An antibody approaching this site on a clostridial NADH dehydrogenase faces a mixed chemical problem. Greasy side chains lie among charged ones and stretches of polar loop backbone, so a binder has to cover the first without leaving the others short of partners.

Target sequence: MDVLVCIGSSCHVRGSYEIMNNLKAMITEKDLDSQVQVKVAFCLGYCKAGVTIKVDEQLVTGVTKENLTEVFDEYVLKKVD

Starting antibody Fv: VH: EVQLVESGGGLVQPGGSLRLSCAASGFTISDSLMHWVRQAPGKGLEWVASILPRLGETSYADSVKGRFTISADTSKNTAYLQMNSLRAEDTAVYYCARSDVLKSDTIEFAYWGQGTLVTVSS VL: DIQMTQSPSSLSASVGDRVTITCRASQSIGNALAWYQQKPGKAPKLLIYSASSLQSGVPSRFSGSRSGTDFTLTISSLQPEDFATYYCQQSYGETLTFGQGTKVEIK

Structure prediction before any mutation:
Amino acid sequence: MDVLVCIGSSCHVRGSYEIMNNLKAMITEKDLDSQVQVKVAFCLGYCKAGVTIKVDEQLVTGVTKENLTEVFDEYVLKKVD
Amino acid sequence: EVQLVESGGGLVQPGGSLRLSCAASGFTISDSLMHWVRQAPGKGLEWVASILPRLGETSYADSVKGRFTISADTSKNTAYLQMNSLRAEDTAVYYCARSDVLKSDTIEFAYWGQGTLVTVSS
Amino acid sequence: DIQMTQSPSSLSASVGDRVTITCRASQSIGNALAWYQQKPGKAPKLLIYSASSLQSGVPSRFSGSRSGTDFTLTISSLQPEDFATYYCQQSYGETLTFGQGTKVEIK
Repeated sequence: MDVLVCIGSSCHVRGSYEIMNNLKAMITEKDLDSQVQVKVAFCLGYCKAGVTIKVDEQLVTGVTKENLTEVFDEYVLKKVD
Repeated sequence: EVQLVESGGGLVQPGGSLRLSCAASGFTISDSLMHWVRQAPGKGLEWVASILPRLGETSYADSVKGRFTISADTSKNTAYLQMNSLRAEDTAVYYCARSDVLKSDTIEFAYWGQGTLVTVSS
Repeated sequence: DIQMTQSPSSLSASVGDRVTITCRASQSIGNALAWYQQKPGKAPKLLIYSASSLQSGVPSRFSGSRSGTDFTLTISSLQPEDFATYYCQQSYGETLTFGQGTKVEIK
């Protein structure tokens, strides 16, 4: 499973770094390092209200540090096998 | 004011290794996205690798995955490209480039070095 | 992998002509496209970013536009210093990809 974090949004650059670090910490905390990889995406678009990520082929927009746990639970934890 | 100076190019045999350096001045690389872009003689441009030095995140073109490693030393304000298992098709001028991640929502190479030549020949 | 198909591969034009160069993306890339000018023995120079935004210091005769996955660089009135090779570059997703280039020759 690849989780791409967009860094091309100028209004969300510092939010993207925090989102990426928090995702990596959550993955390590759940012992998912061998199953889930967090990568950079240069541009994914849609970064008006938050960070855009891509979980395999699914775009998830509006990601913030406040909702990241819910995003992780729904799009990452529920889909790992 | 912004300058990128590549070094470390030269002649190497197939299967050999080289390490390229990109010394940056006029900005701090920890606030940027740094790249290597190459151009074979008489050919077009090919992106090779990128690094986000603040986080250590890297990306590679498929043609170099497993053979090349991009890295950064923020204390020296320098990016590197370690090239292993070199092939004749790796012969090119290698450019260092910088993207200003605060400028736009897209990634482009706004600043370039003058390049360093790598020749892979027996 | 996103392929950028650039056309024409070369063209000849006279000073004052309107010149159009196109790039087509193999999939949707939004506005994640840049244009570069390269002269022999020199590093590339950024002209246009985000499909249509003019880079600082670039003459206003250069412009970029998008229609779906088709992108166009236009030089409204070709000047002698515009003799160069032009490249497009996409930045959507995980990779950065250039077109093959267009050589512009001045008659």

The structures here are modeled, and every effect on binding is a prediction drawn from them, not a measurement. Each mutant is built on the best design so far, the template. Antibody residues are marked VH or VL and numbered sequentially along each chain; unmarked residues are the target's.

## Mutant 1: VH S59N

VH S59, in CDR-H2, rests against the target's F42. Is predicted binding gained or reduced with VH S59N?

Result: Gained, and this becomes the template. Asparagine keeps the F42 contact and hydrogen-bonds to the V40 backbone, probably because its amide reaches farther than serine's hydroxyl.

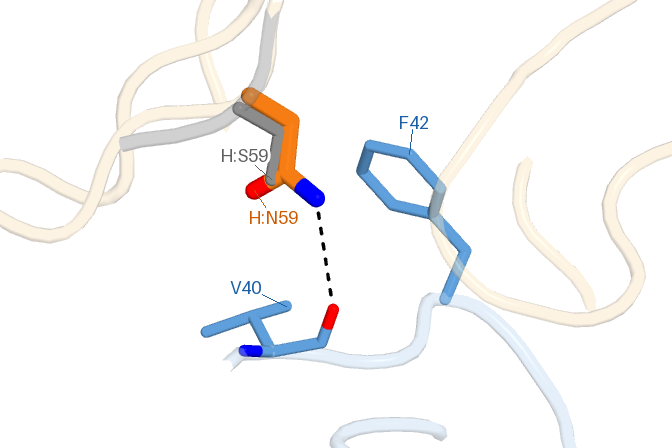
VH S59N beside V40 and F42, with the old side chain gray, the new one orange and target residues blue. In every panel, a dashed line is a polar contact in that particular model; the text follows the consensus of the predictions, so the two can differ.

## Mutant 2: VH L102G, VL L96F

VH L102 leans on H12, and VL L96 on F42. Does swapping them for glycine and phenylalanine cost affinity?

Result: Yes, predicted affinity is lost. Glycine only grazes S9 and H12. Phenylalanine still meets F42, but VH W47 no longer does. Lost packing or crowding around F42 could be responsible.

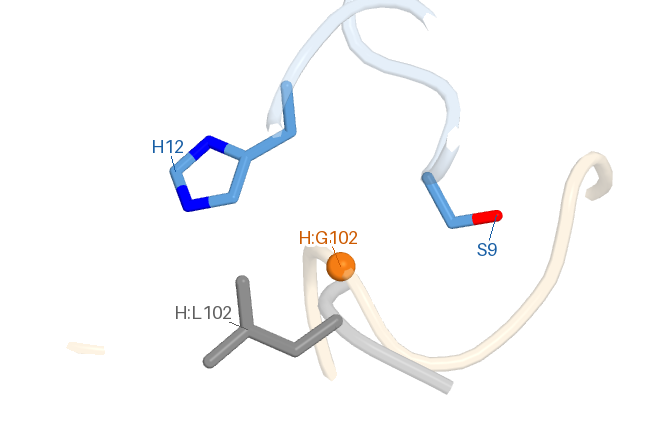
VH L102G near S9 and H12.

## Mutant 3: VL T95R, VL L96H

In CDR-L3, VL T95 brushes F42 while VL L96 presses against it. Would a mutant with arginine and histidine here outcompete the template?

Result: No, it is predicted to lose badly. No reliable binding orientation emerges. More polar side chains may suit the F42 ring poorly, though neither mutation can be singled out.

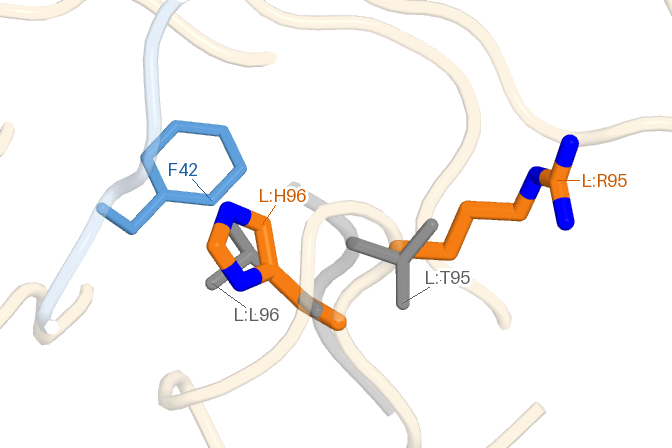
VL T95R and VL L96H near F42, overlaid on the template's pose.

## Mutant 4: VH V101G, VH K103R

In CDR-H3, VH V101 skims I7, G8, S9 and Y17, and VH K103 just reaches S9. With glycine and arginine in their places, is this a stronger binder or a weaker one?

Result: A much weaker one, as modeled. Glycine grazes only G8, and arginine S10. Such faint contacts hardly explain the drop; glycine may loosen the loop.

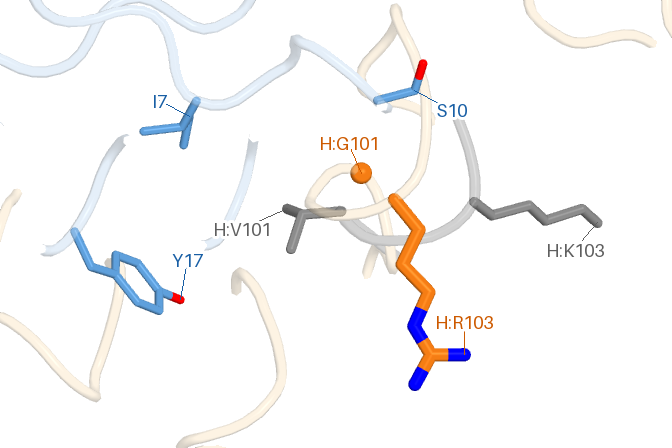
VH V101G and VH K103R with I7, S10 and Y17.

## Mutant 5: VH S104E, VL G93H

Both positions hydrogen-bond through their backbones, VH S104 to S9 and VL G93 to F42 and C43. Do glutamate and histidine make the antibody less sticky?

Result: Yes, far less sticky in the prediction, with no trustworthy pose. Backbone pairing needs a close approach, which a larger side chain could obstruct.

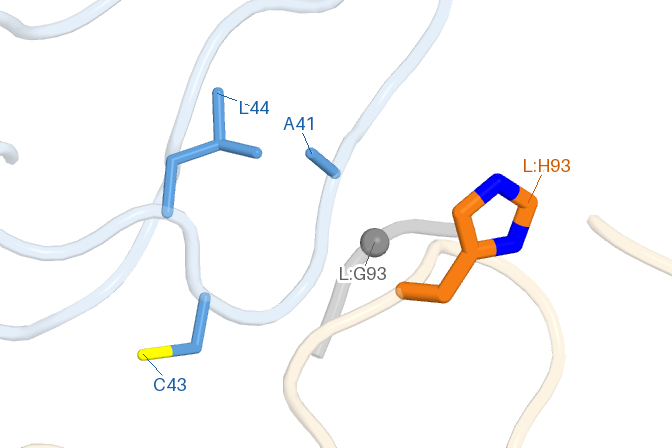
VL G93H with A41, C43 and L44, overlaid on the template's pose.

## Mutant 6: VH V101Q, VH I107M

VH V101 sits loosely by I7, G8, S9 and Y17, while VH I107 lies against F42. Is binding gained or reduced with glutamine and methionine?

Result: Predicted binding is gained, and both mutations join the template. Glutamine hydrogen-bonds to Y17 and the I7 backbone and packs against H12 and Y17; methionine stays on F42. VH D105 adds a bond to the S9 backbone, while VH L52 loses I7. Glutamine's bonds are an appealing explanation, but methionine may contribute.

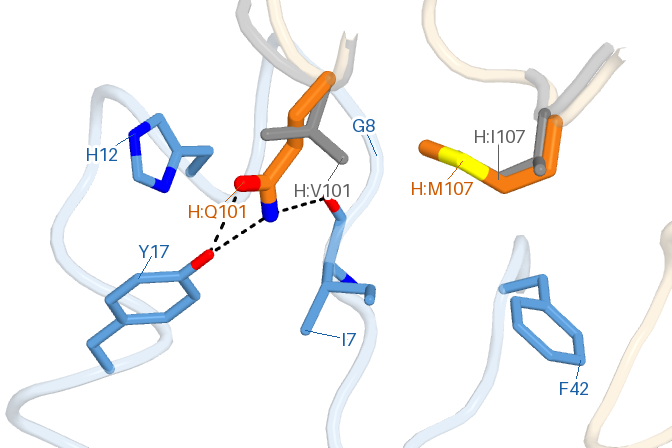
VH V101Q and VH I107M among I7, G8, H12, Y17 and F42.

## Mutant 7: VH E57M, VL G30Y

VH E57 contacts M20 and V40 and forms a salt bridge with K24; VL G30 has no steady partner. Does a mutant with methionine and tyrosine lose affinity?

Result: No, predicted affinity is about the same, so the template stays. Methionine lies along M20, K24, K39 and V40, and tyrosine reaches G45. New packing may offset the lost salt bridge.

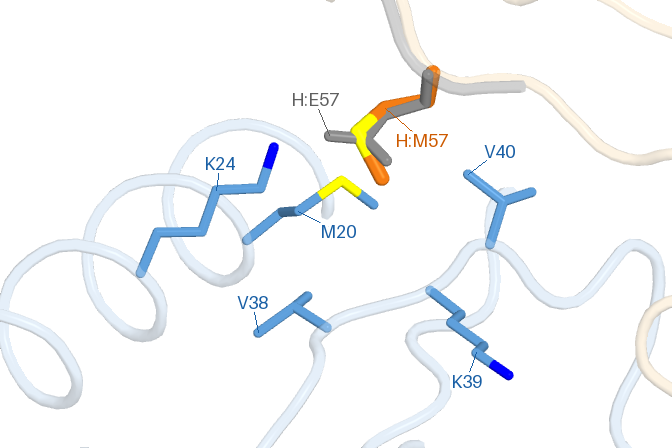
VH E57M with M20, K24, V38, K39 and V40.

## Mutant 8: VL L96S

VL L96 is one of several side chains surrounding F42. Would VL L96S outcompete the template?

Result: No, it is expected to lose. Serine scarcely reaches the ring, suggesting that leucine's hydrophobic cover matters.

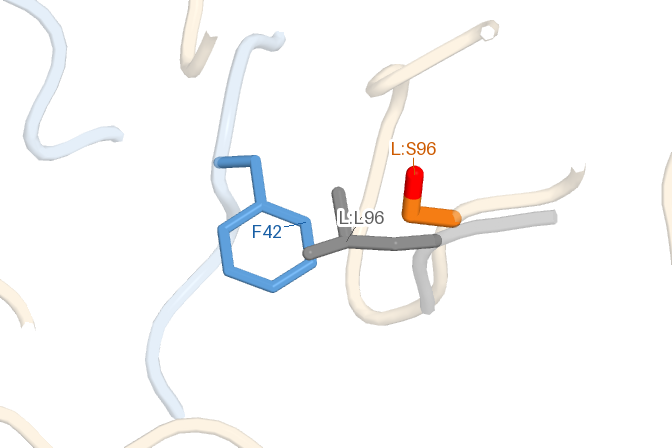
VL L96S beside F42.

## Mutant 9: VH L33I, VL G30Y

VH L33, in CDR-H1, touches I7 and F42; VL G30, in CDR-L1, makes no lasting contact. Do isoleucine and tyrosine make a stronger binder or a weaker one?

Result: A stronger one by prediction, and both are carried forward. Isoleucine keeps only I7, tyrosine covers G45 and Y46, VH L52 picks up I7 and V40, and VL Y92 picks up C43. Broader packing probably helps, though neither mutation is tested alone.

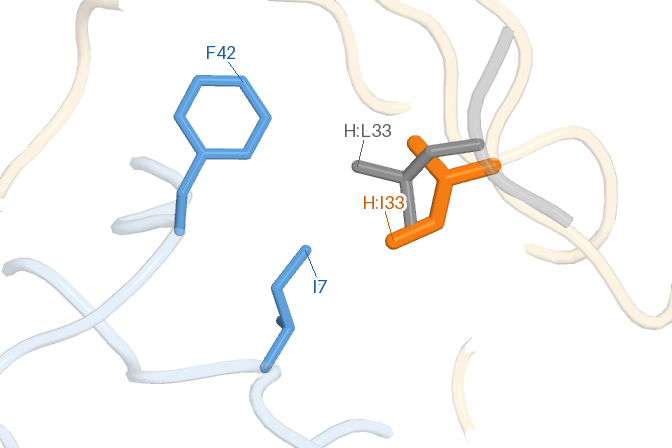
VH L33I with I7 and F42.

## Mutant 10: VH L52I, VH L102S

VH L52 nestles against I7, Y17 and V40, while VH L102 now only skims S9, H12 and V13. Is the antibody less sticky with isoleucine and serine?

Result: No, it is modeled as about equally sticky, and the template stays. Isoleucine keeps the same partners and serine brushes S9, around which some hydrogen bonds are lost or rearranged. Neither leucine seems essential.

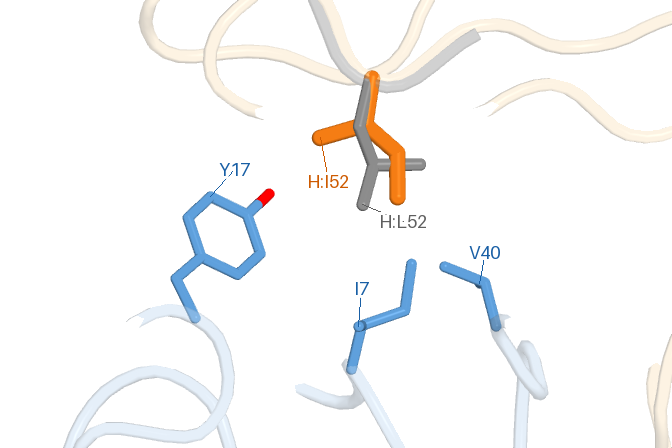
VH L52I with I7, Y17 and V40.

## Mutant 11: VH L55R, VH T106S

VH L55 rests on Y17, and VH T106 lightly touches C43. Is binding gained or reduced with arginine and serine?

Result: Predicted binding is sharply reduced. The pose shifts: arginine lands on L44, serine has no steady contact, and VH R54 loses Y17. A charge may be a poor substitute for leucine against that ring, although the serine could share the blame.

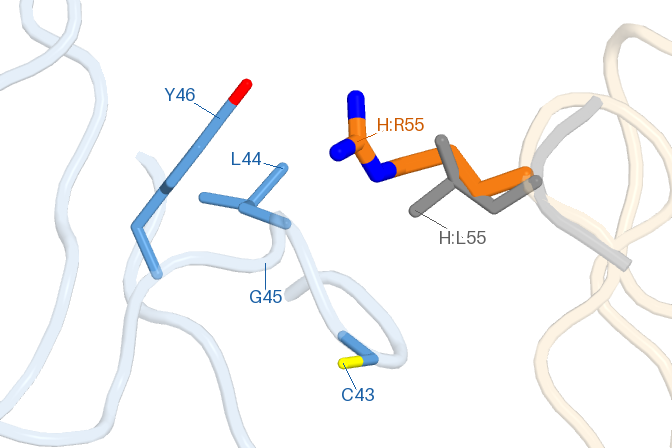
VH L55R with C43, L44, G45 and Y46, the template overlaid on the new pose.

## Mutant 12: VH Q101Y, VL G93R

VH Q101 hydrogen-bonds to I7 and Y17 and contacts H12; VL G93 pairs with the F42 and C43 backbone. Does a mutant with tyrosine and arginine lose affinity?

Result: Yes, the predicted loss is large, and no dependable complex forms. Either bulky replacement could disrupt closely fitted hydrogen bonds.

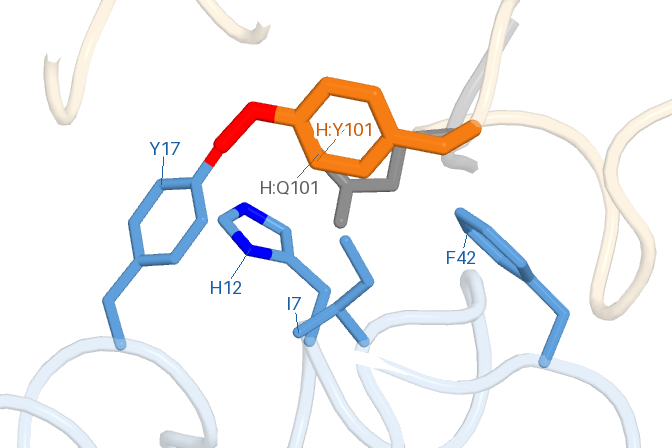
VH Q101Y with I7, H12, Y17 and F42.

## Mutant 13: VH L52I, VH R54M

VH L52 contacts I7, Y17 and V40, and VH R54 lies against Y17. Would a mutant with isoleucine and methionine outcompete the template?

Result: Plausibly not; they are predicted to be evenly matched, and the template stays. Both keep their partners, suggesting that the arginine supplies packing more than charge.

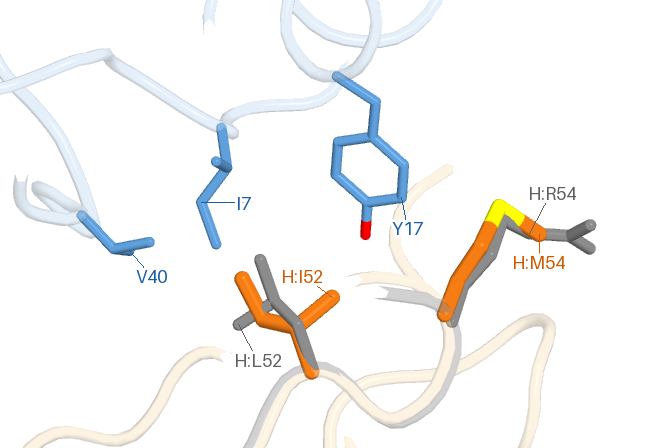
VH L52I and VH R54M with I7, Y17 and V40.

## Mutant 14: VL Y30M, VL G93V

VL Y30 covers G45 and Y46, and VL G93 bonds to F42 and C43. With methionine and valine, is the binder stronger or weaker?

Result: Much weaker, as predicted, with no convincing placement on the target. Losing the ring may hurt, but suspicion falls on the glycine, replaced in other mutants with this outcome.

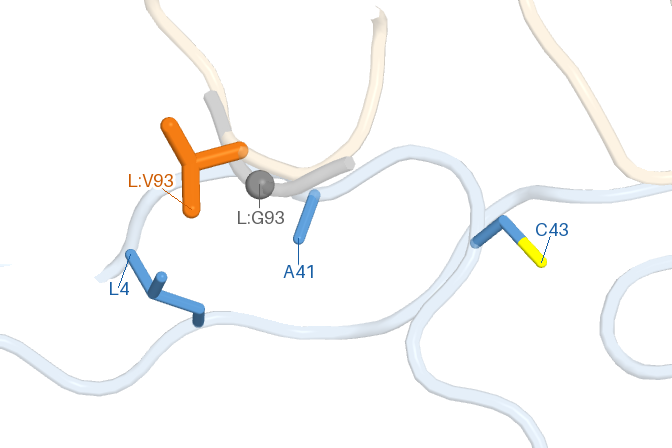
VL G93V with L4, A41 and C43.

## Mutant 15: VH S104D

VH S104 holds S9 through its backbone. Does VH S104D make the antibody less sticky?

Result: No, predicted stickiness is about equal, and the template stays. Aspartate makes the same bonds, presumably because they do not involve its side chain.

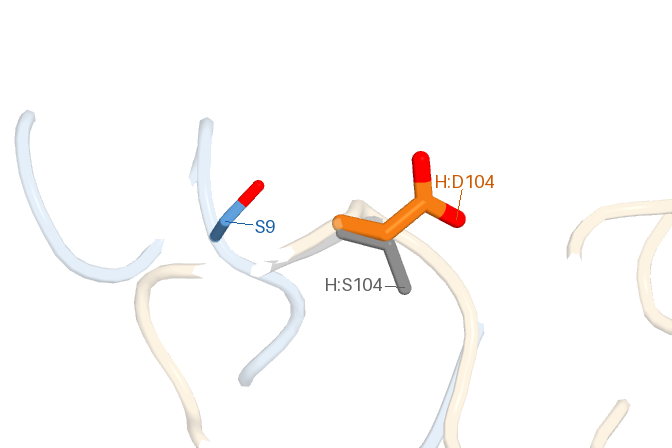
VH S104D beside S9.

## Mutant 16: VH L55I

VH L55 sits against the Y17 ring. Is binding gained or reduced with VH L55I?

Result: Neither; computed binding is essentially unchanged, and leucine stays. Isoleucine also meets Y17, likely offering a similar greasy surface.

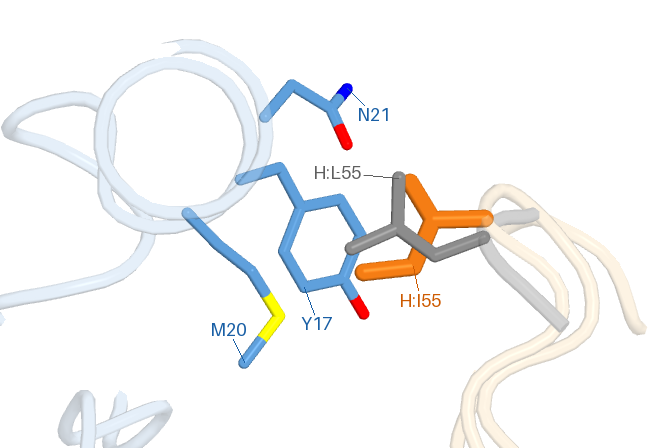
VH L55I with Y17, M20 and N21.

## Mutant 17: VL G93R

VL G93 lies backbone to backbone with F42 and C43. Does the VL G93R mutant lose affinity?

Result: Yes, predicted affinity falls steeply, and no credible pose remains. This mutation is enough on its own. As histidine and valine also accompanied large losses, the pairing probably leaves little room for a side chain or needs a shape that glycine adopts easily.

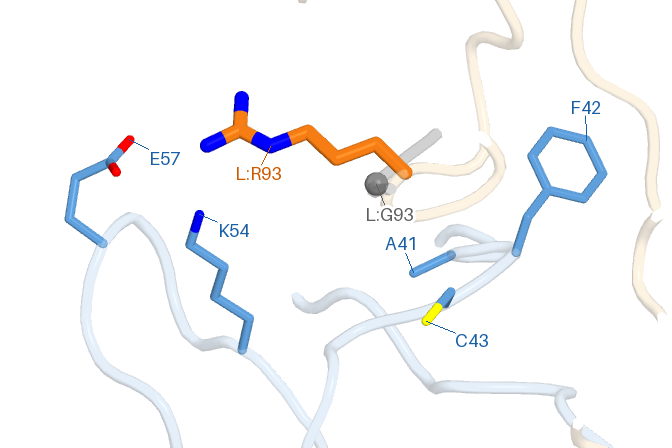
VL G93R with the target's A41, F42, C43, K54 and E57, overlaid on the template's pose.

## What this target wants

The best design is mutant 9, carrying VH L33I, VH S59N, VH V101Q, VH I107M and VL G30Y. It is predicted to bind far better than the start, with a confidently modeled interface.

Final sequence: VH: EVQLVESGGGLVQPGGSLRLSCAASGFTISDSIMHWVRQAPGKGLEWVASILPRLGETNYADSVKGRFTISADTSKNTAYLQMNSLRAEDTAVYYCARSDQLKSDTMEFAYWGQGTLVTVSS VL: DIQMTQSPSSLSASVGDRVTITCRASQSIYNALAWYQQKPGKAPKLLIYSASSLQSGVPSRFSGSRSGTDFTLTISSLQPEDFATYYCQQSYGETLTFGQGTKVEIK

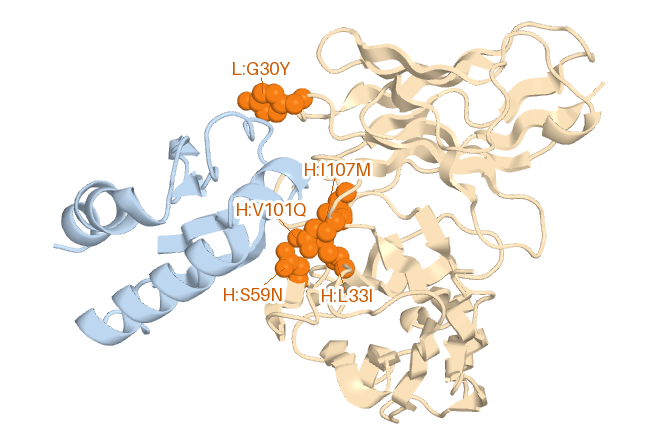
The final complex, with the target pale blue, the antibody pale orange and side chains that differ from the start as orange spheres.

The predictions favor a largely hydrophobic enclosure for F42, including VH W47, VH M107 and VL L96, beside a glycine at VL 93 that pairs with the target's backbone. They also favor amides that reach exposed backbone: asparagine at VH 59 and, with less certain credit, glutamine at VH 101. VH D105 bonds to S9 and S10, though it is never varied.

Around I7 and Y17, the models favor nonpolar packing but allow some choice: leucine or isoleucine at VH 52 and VH 55, and arginine or methionine at VH 54. VH I33 and VL Y30 are favored together, the tyrosine extending the interface to G45 and Y46.

The clearest predicted losses come from replacing VL G93 or shrinking VL L96 to serine. Rings at VL 96, glycine at VH 101 and arginine at VH 55 also look best avoided, although each appears only alongside a second mutation.